Q: What surface of the target does the binder cover?

A: The site is a patch of helices and neighbouring loops on bis(5'-nucleosyl)-tetraphosphatase (symmetrical) from Bacillota. All structures and binding outcomes here come from a computational model, not from measurement.

Q: The target sequence is: MVDIEQMQIKLKTQIGEKLFFHCNNTMNTAKELALFYGVDTEQASIAGLLHDCGKLKNIGSLEHAALGSKLANTEYNIEDKEILDAILYHTTGRKNMTMLEKIIYISDKIEPNRHYYGVAELRKLVYNDIDYAIIKSLENTFSYLKSKDIEIDKQSIDTLEYLKCNK

The starting design, an 85-residue minibinder, is: MKVEVFIEPNKVIVLVGDYKITLEKKGDKIYGSVLDLELGLENFFEYDVEIAKNPAKIEEFKEAFEDDPEQFEYVYEMIKILLSQ

A model of the two together, with the target as the first chain:
Amino acid sequence: MVDIEQMQIKLKTQIGEKLFFHCNNTMNTAKELALFYGVDTEQASIAGLLHDCGKLKNIGSLEHAALGSKLANTEYNIEDKEILDAILYHTTGRKNMTMLEKIIYISDKIEPNRHYYGVAELRKLVYNDIDYAIIKSLENTFSYLKSKDIEIDKQSIDTLEYLKCNK
Amino acid sequence: MKVEVFIEPNKVIVLVGDYKITLEKKGDKIYGSVLDLELGLENFFEYDVEIAKNPAKIEEFKEAFEDDPEQFEYVYEMIKILLSQ
Repeated sequence: MVDIEQMQIKLKTQIGEKLFFHCNNTMNTAKELALFYGVDTEQASIAGLLHDCGKLKNIGSLEHAALGSKLANTEYNIEDKEILDAILYHTTGRKNMTMLEKIIYISDKIEPNRHYYGVAELRKLVYNDIDYAIIKSLENTFSYLKSKDIEIDKQSIDTLEYLKCNK
Repeated sequence: MKVEVFIEPNKVIVLVGDYKITLEKKGDKIYGSVLDLELGLENFFEYDVEIAKNPAKIEEFKEAFEDDPEQFEYVYEMIKILLSQ
């Protein structure tokens, strides 16, 4: 039996209250999307809650997702590969994401405490076309990084190309 | 609430609350980012410079900030600074 409350208590202790607030909001957002799209809400809740459990001070974006997947397995006893993969790929996506992976990817970016230009539009769009919401998020990121001559990781590029080609 | 403004050639940075807002004019675009300094969460956006030069057109983006109208006011002032250079 999965005890989400015990996971919440442990997580809050390990990452602190403010990052926990983000994780808990992501959990609830993911649960709502899972209900809407017919995805297992327990899987979505756990993956959303734990997606940033590897976000330690001074850790890189790709590194925290990989560490988070590992910590979810070793510290939170998550053996469900679908959950672990949703955590692992939550920052870049990947080719041919499952619906759970798409839900976690976008929930991280649209949970109620995120404040940035365009987030209100994404929150509406995700209930109409989750793939297009992810595409828009990726395109905004790519445009910014390219303007700074910052190299974009190949996996994020693969994610965007896959989503656009399979529409 | 304390607001810090840093102005460089073609770039404006505003620190307000837990946020760092950066706008940079490059070519025909203004590139923006909003970083939540406490959470380390960042998102990005862009405007066309020609759209930004028209106050009526930039007002159309106000709806995109309906969750944070104060952020729109900071972004609007930052755009005016960028275009005055």

If the binder carries aspartate in place of Glu42 and leucine in place of Phe45, does binding get stronger?

A: No, it is predicted to weaken. Both positions lie in the fifth strand, but neither design docks reliably, so contacts cannot explain why. The start remains the current lead.

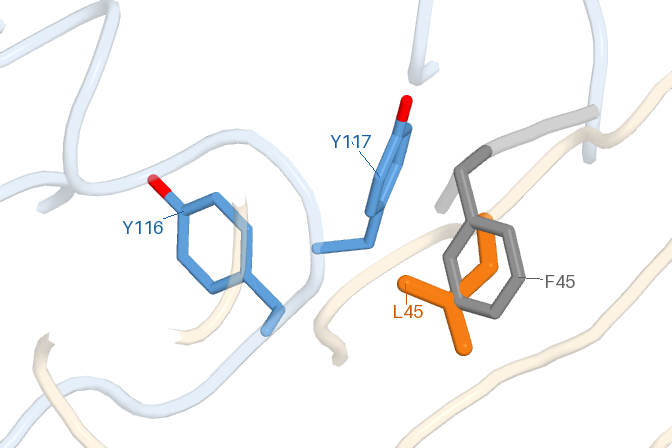
Leucine in place of Phe45 near target Tyr116 and Tyr117, with the old side chain gray, the new one orange and target residues blue. Each close-up shows one of several predicted models, with close polar atoms joined by dashes; the description keeps to bonds found in a majority of the models.

Q: Is isoleucine in place of Phe65 a favourable change?

A: No, it is modelled as unfavourable. The binder's second helix loses an aromatic ring, but its placement on the target is too uncertain to suggest a cause.

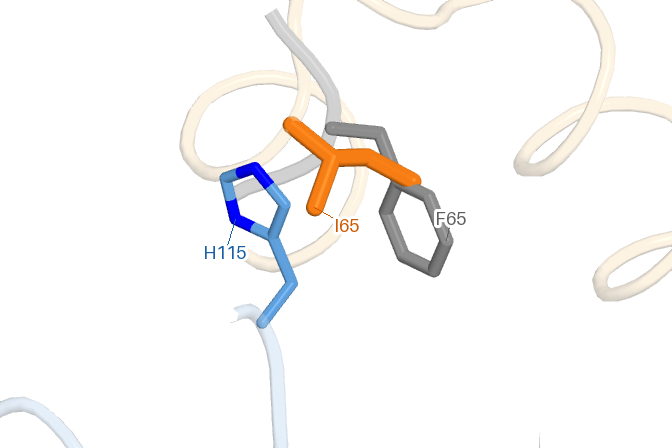
Isoleucine in place of Phe65 near target His115, with the old binder laid onto the new pose.

Q: Could alanine in place of Lys26 boost affinity?

A: No, predicted binding stays level. The third strand sheds a long, positive side chain, and the binder still has no dependable placement. The change is not kept.

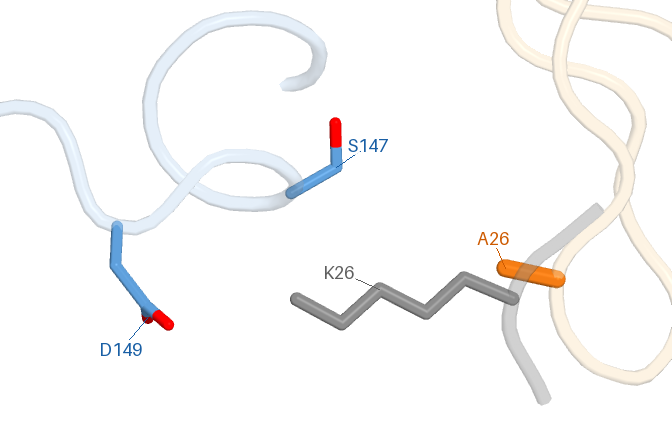
Alanine in place of Lys26, with target Ser147 and Asp149.

Q: Are isoleucine in place of Leu39 and proline in place of Glu46 likely to hurt the interaction?

A: No, they are predicted to help greatly, and this variant becomes the current lead. The binder now takes a definite position. Its loop residue Ile39 rests against target Lys18 and Leu19, while Pro46, in the fifth strand, meets target Asn140. Branched hydrocarbon may suit the first spot and a rigid, uncharged residue the second, but their contributions cannot be separated.

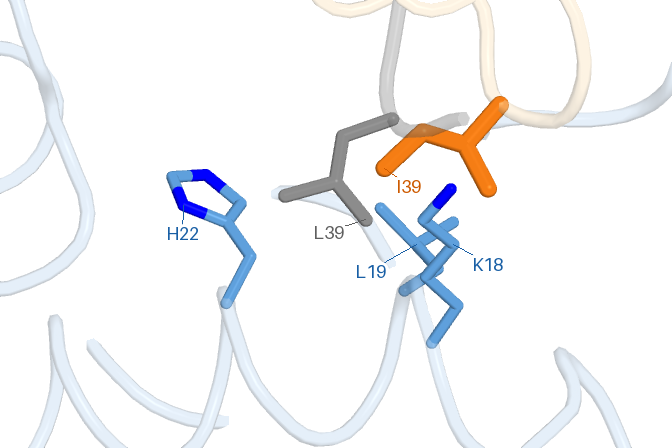
Isoleucine in place of Leu39, with target Lys18, Leu19 and His22.

Q: With valine in place of Tyr31 and tyrosine in place of Ile51, does binding get stronger?

A: No, predicted binding weakens sharply. In the fourth strand, Tyr31 covers target Ser143, Tyr144 and Ser147, whereas valine misses Ser143. Position 51, in the first helix, still meets target Tyr117, but binder Tyr47 loses that residue and binder Phe65 loses target His115. Valine's shorter reach may matter, though either change could be responsible.

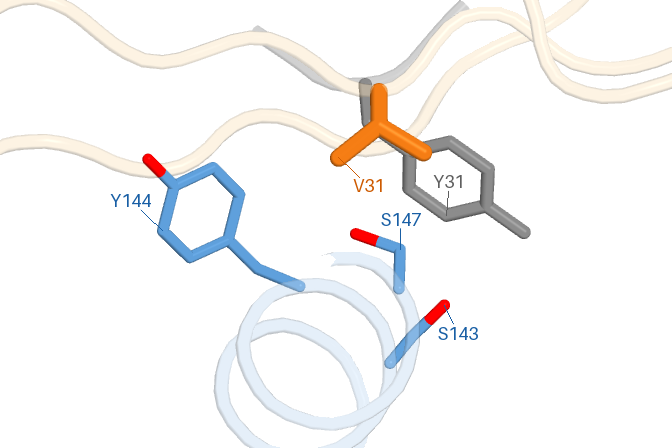
Valine in place of Tyr31, with target Ser143, Tyr144 and Ser147.

Q: Is tryptophan in place of Phe45 favourable?

A: Yes, the computed gain is large, making this the current lead. Both side chains lie against target Tyr116 and Tyr117, and tryptophan's broader rings plausibly cover them better. Nearby, binder Glu42 gains a hydrogen bond to target Tyr144, and binder Asn43 settles against target Arg114.

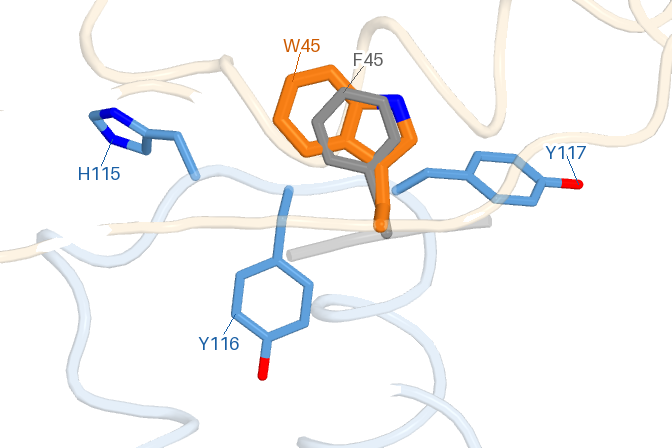
Tryptophan in place of Phe45, with target His115, Tyr116 and Tyr117.

Q: Could tryptophan in place of Leu41 and lysine in place of Gln71 boost binding?

A: No, they are expected to reduce it greatly. Leu41, in the fifth strand, fits against target His22 and Arg114, while tryptophan only grazes target Lys55 and Arg114. Binder Glu42 loses its backbone hydrogen bond to Arg114, and binder Asn43 loses packing too. Lys71, in the third helix, gains a hydrogen bond to target His115, but the bulky tryptophan may unsettle the strand enough to outweigh it.

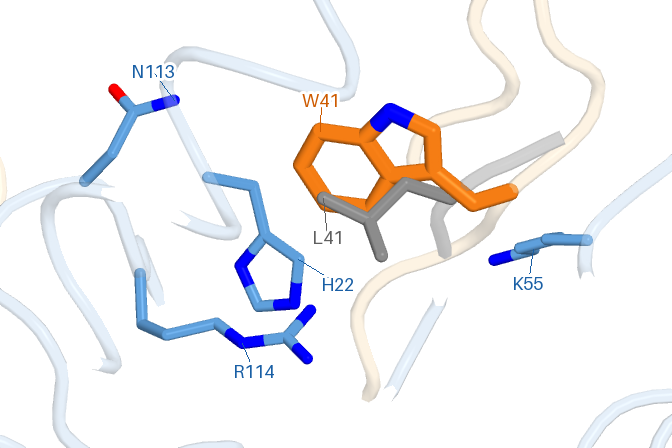
Tryptophan in place of Leu41, with target His22, Lys55 and Arg114.

Q: Is tryptophan in place of Leu37 likely to hurt?

A: Yes, the predicted harm is large. Neither residue at this loop position keeps steady contact with the target. Elsewhere, binder Phe61 replaces Phe65 against target Tyr116, and binder Asp67 gains a hydrogen bond to target His115. These shifts do not explain such a loss.

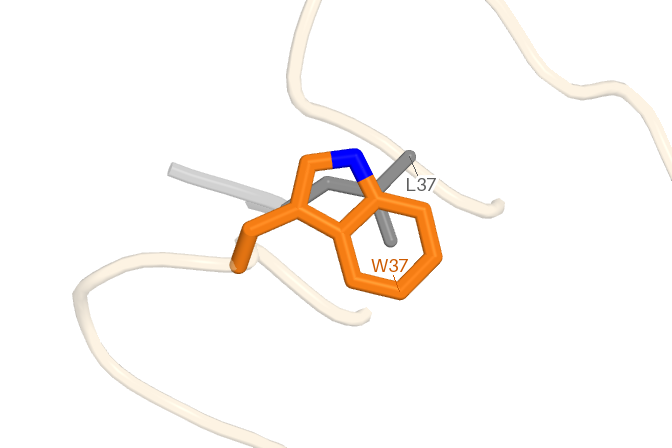
Tryptophan in place of Leu37, with no target residue close enough to draw.

Q: With glycine in place of Phe61, does binding strengthen?

A: No, modelled binding becomes much weaker. Phe61 reaches from the second helix to target Tyr117, which glycine hardly touches. Removing the ring probably leaves a gap, and glycine may also loosen the helix.

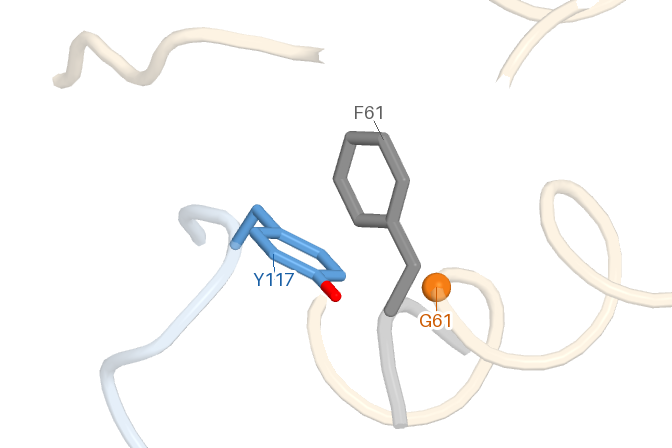
Glycine in place of Phe61, with target Tyr117.

Q: Is asparagine in place of Tyr31 favourable?

A: No, the prediction is unfavourable. Asparagine keeps contact with target Ser147 but gives up Ser143 and Tyr144, and binder Glu24 loses its salt bridge to target Lys148. Together with the valine variant, this suggests that a large ring is useful for spanning this target helix.

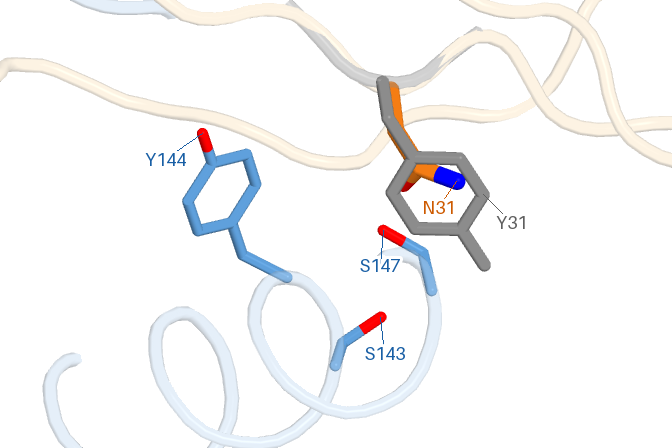
Asparagine in place of Tyr31, with target Ser143, Tyr144 and Ser147.

Q: Could aspartate in place of Asn43 and leucine in place of Phe61 boost affinity?

A: No, computed affinity falls. In the fifth strand, Asp43 trades a hydrogen bond to target Arg114 for a salt bridge, and bonds to the backbone of target His115. Leu61 still meets target Tyr117, but binder Phe65 leaves target Tyr116. Poorer aromatic packing may outweigh the polar gains, though neither change is seen alone.

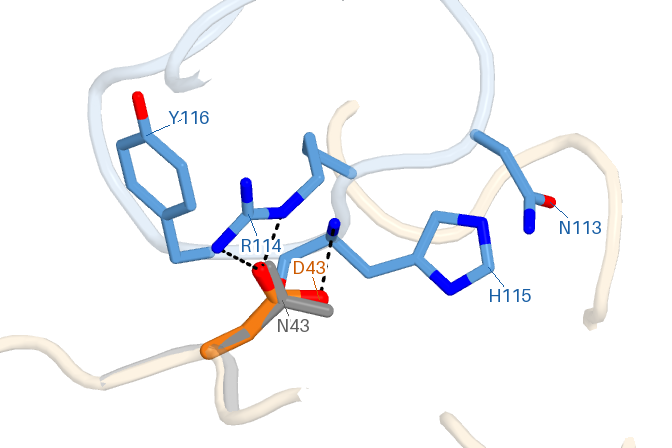
Aspartate in place of Asn43, with target Arg114, His115 and Tyr116.

Q: Is methionine in place of Tyr47 likely to hurt?

A: No, it is predicted to help, and this becomes the current lead. Both fifth-strand residues contact target Tyr117. Binder Phe61 now also reaches target Tyr116, although binder Glu24 loses its salt bridge to target Lys148. Flexible methionine may let the surrounding rings fit more closely.

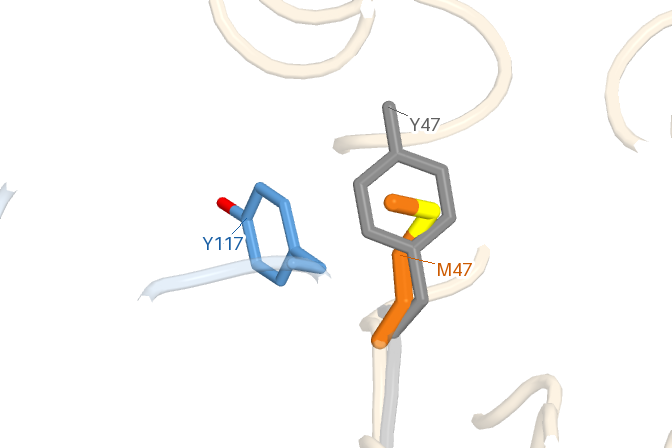
Methionine in place of Tyr47, with target Tyr117.

Q: With tyrosine in place of Phe44, does binding get stronger?

A: No, predicted binding stays about the same, so the current lead stands. Either ring extends from the fifth strand to target Thr141 and Tyr144. The added hydroxyl bonds to Thr141, while binder Pro46 loses target Ser143. The new bond may merely repay the cost of taking that hydroxyl out of water.

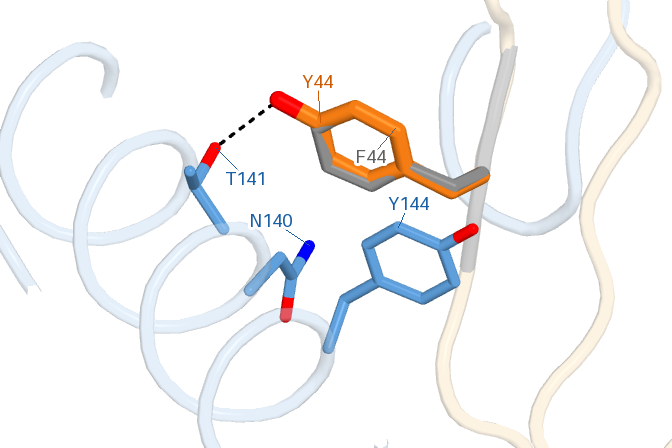
Tyrosine in place of Phe44, with target Asn140, Thr141 and Tyr144.

Q: Is methionine in place of Trp45 favourable?

A: No, it is computed to be unfavourable. Methionine still touches target Tyr116 and Tyr117, but binder Ser33 and Glu42 lose their hydrogen bonds to target Tyr144. Tryptophan's broad face seems to help seat this part of the interface.

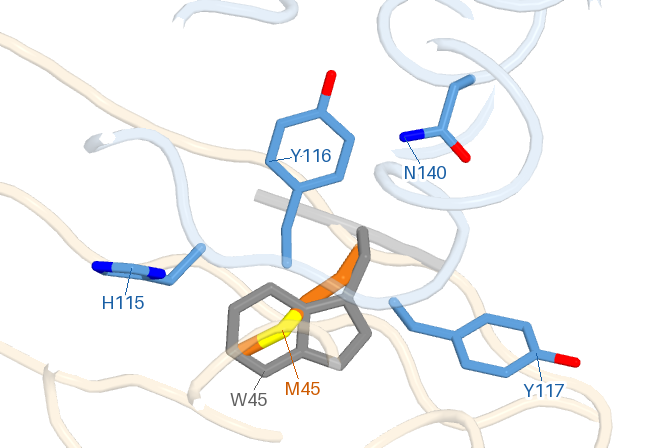
Methionine in place of Trp45, with target Tyr116, Tyr117 and Asn140.

Q: Could leucine in place of Asp36 boost binding?

A: No, expected binding drops steeply. Asp36, in the fourth strand, forms a salt bridge with target Lys18. Leucine still touches the lysine but cannot pair with its charge, which is the likely cost.

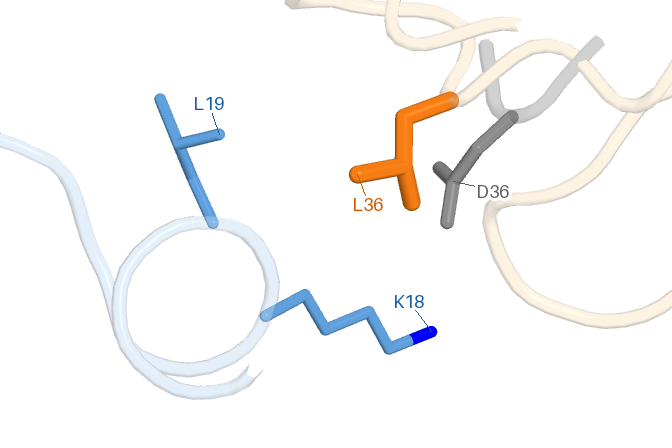
Leucine in place of Asp36, with target Lys18 and Leu19.

Q: Is methionine in place of Ile51 likely to hurt?

A: No, the modelled interaction is about the same, and isoleucine stays. Methionine only brushes target Tyr117, where isoleucine sits snugly, so close packing from this position appears less important.

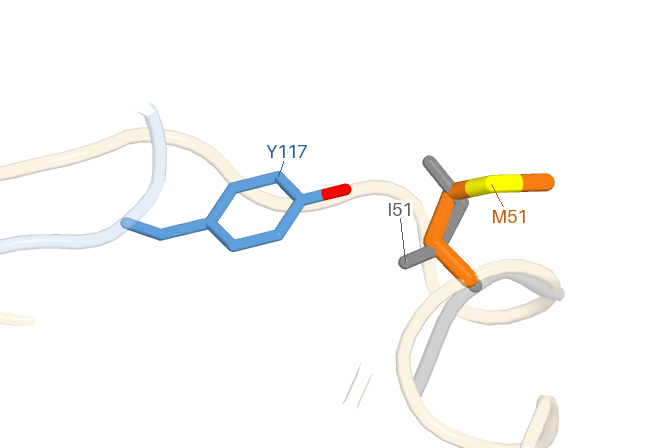
Methionine in place of Ile51, with target Tyr117.

Q: With threonine in place of Phe44 and histidine in place of Asp68, does binding strengthen?

A: No, predicted binding holds roughly level, and neither change is kept. Threonine retains target Tyr144 but loses Thr141. In a binder loop, His68 hydrogen-bonds to target Asn113 and leans on target His115, which aspartate scarcely reaches. Gains and losses may cancel.

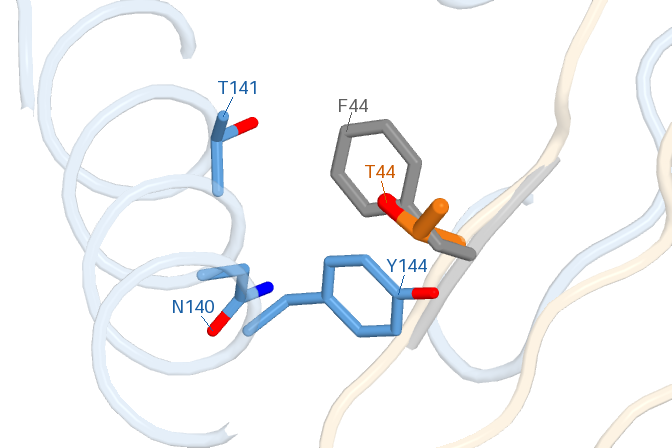
Threonine in place of Phe44, with target Asn140, Thr141 and Tyr144.

Q: Which design ranks best overall?

A: The one carrying Ile39, Trp45, Pro46 and Met47. It has a confidently modelled interface and is predicted to bind far better than the start.

Its sequence is: MKVEVFIEPNKVIVLVGDYKITLEKKGDKIYGSVLDLEIGLENFWPMDVEIAKNPAKIEEFKEAFEDDPEQFEYVYEMIKILLSQ

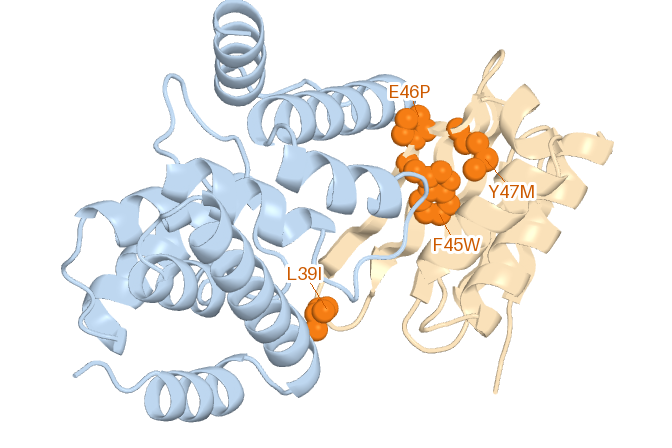
The whole final complex, with the target pale blue, the binder pale orange and side chains that differ from the start as orange spheres.

Q: What does this target want from a binder?

A: The predictions favour nonpolar packing around target Tyr116 and Tyr117, with tryptophan at binder position 45, methionine at 47 and phenylalanine at 61. They also favour binder Tyr31 across the helix bearing target Tyr144, acidic Asp36 beside target Lys18, and the pairing of binder Ile39 with Pro46. Binder Leu41, Glu42 and Asn43 hold the fifth strand against target Arg114, while positions 44 and 51 appear more tolerant.

The predictions argue against shrinking the side chains at binder positions 31, 45 and 61, removing the charge at 36, or placing tryptophan at 37 and possibly 41. An extra hydrogen bond or salt bridge does not by itself promise better predicted binding.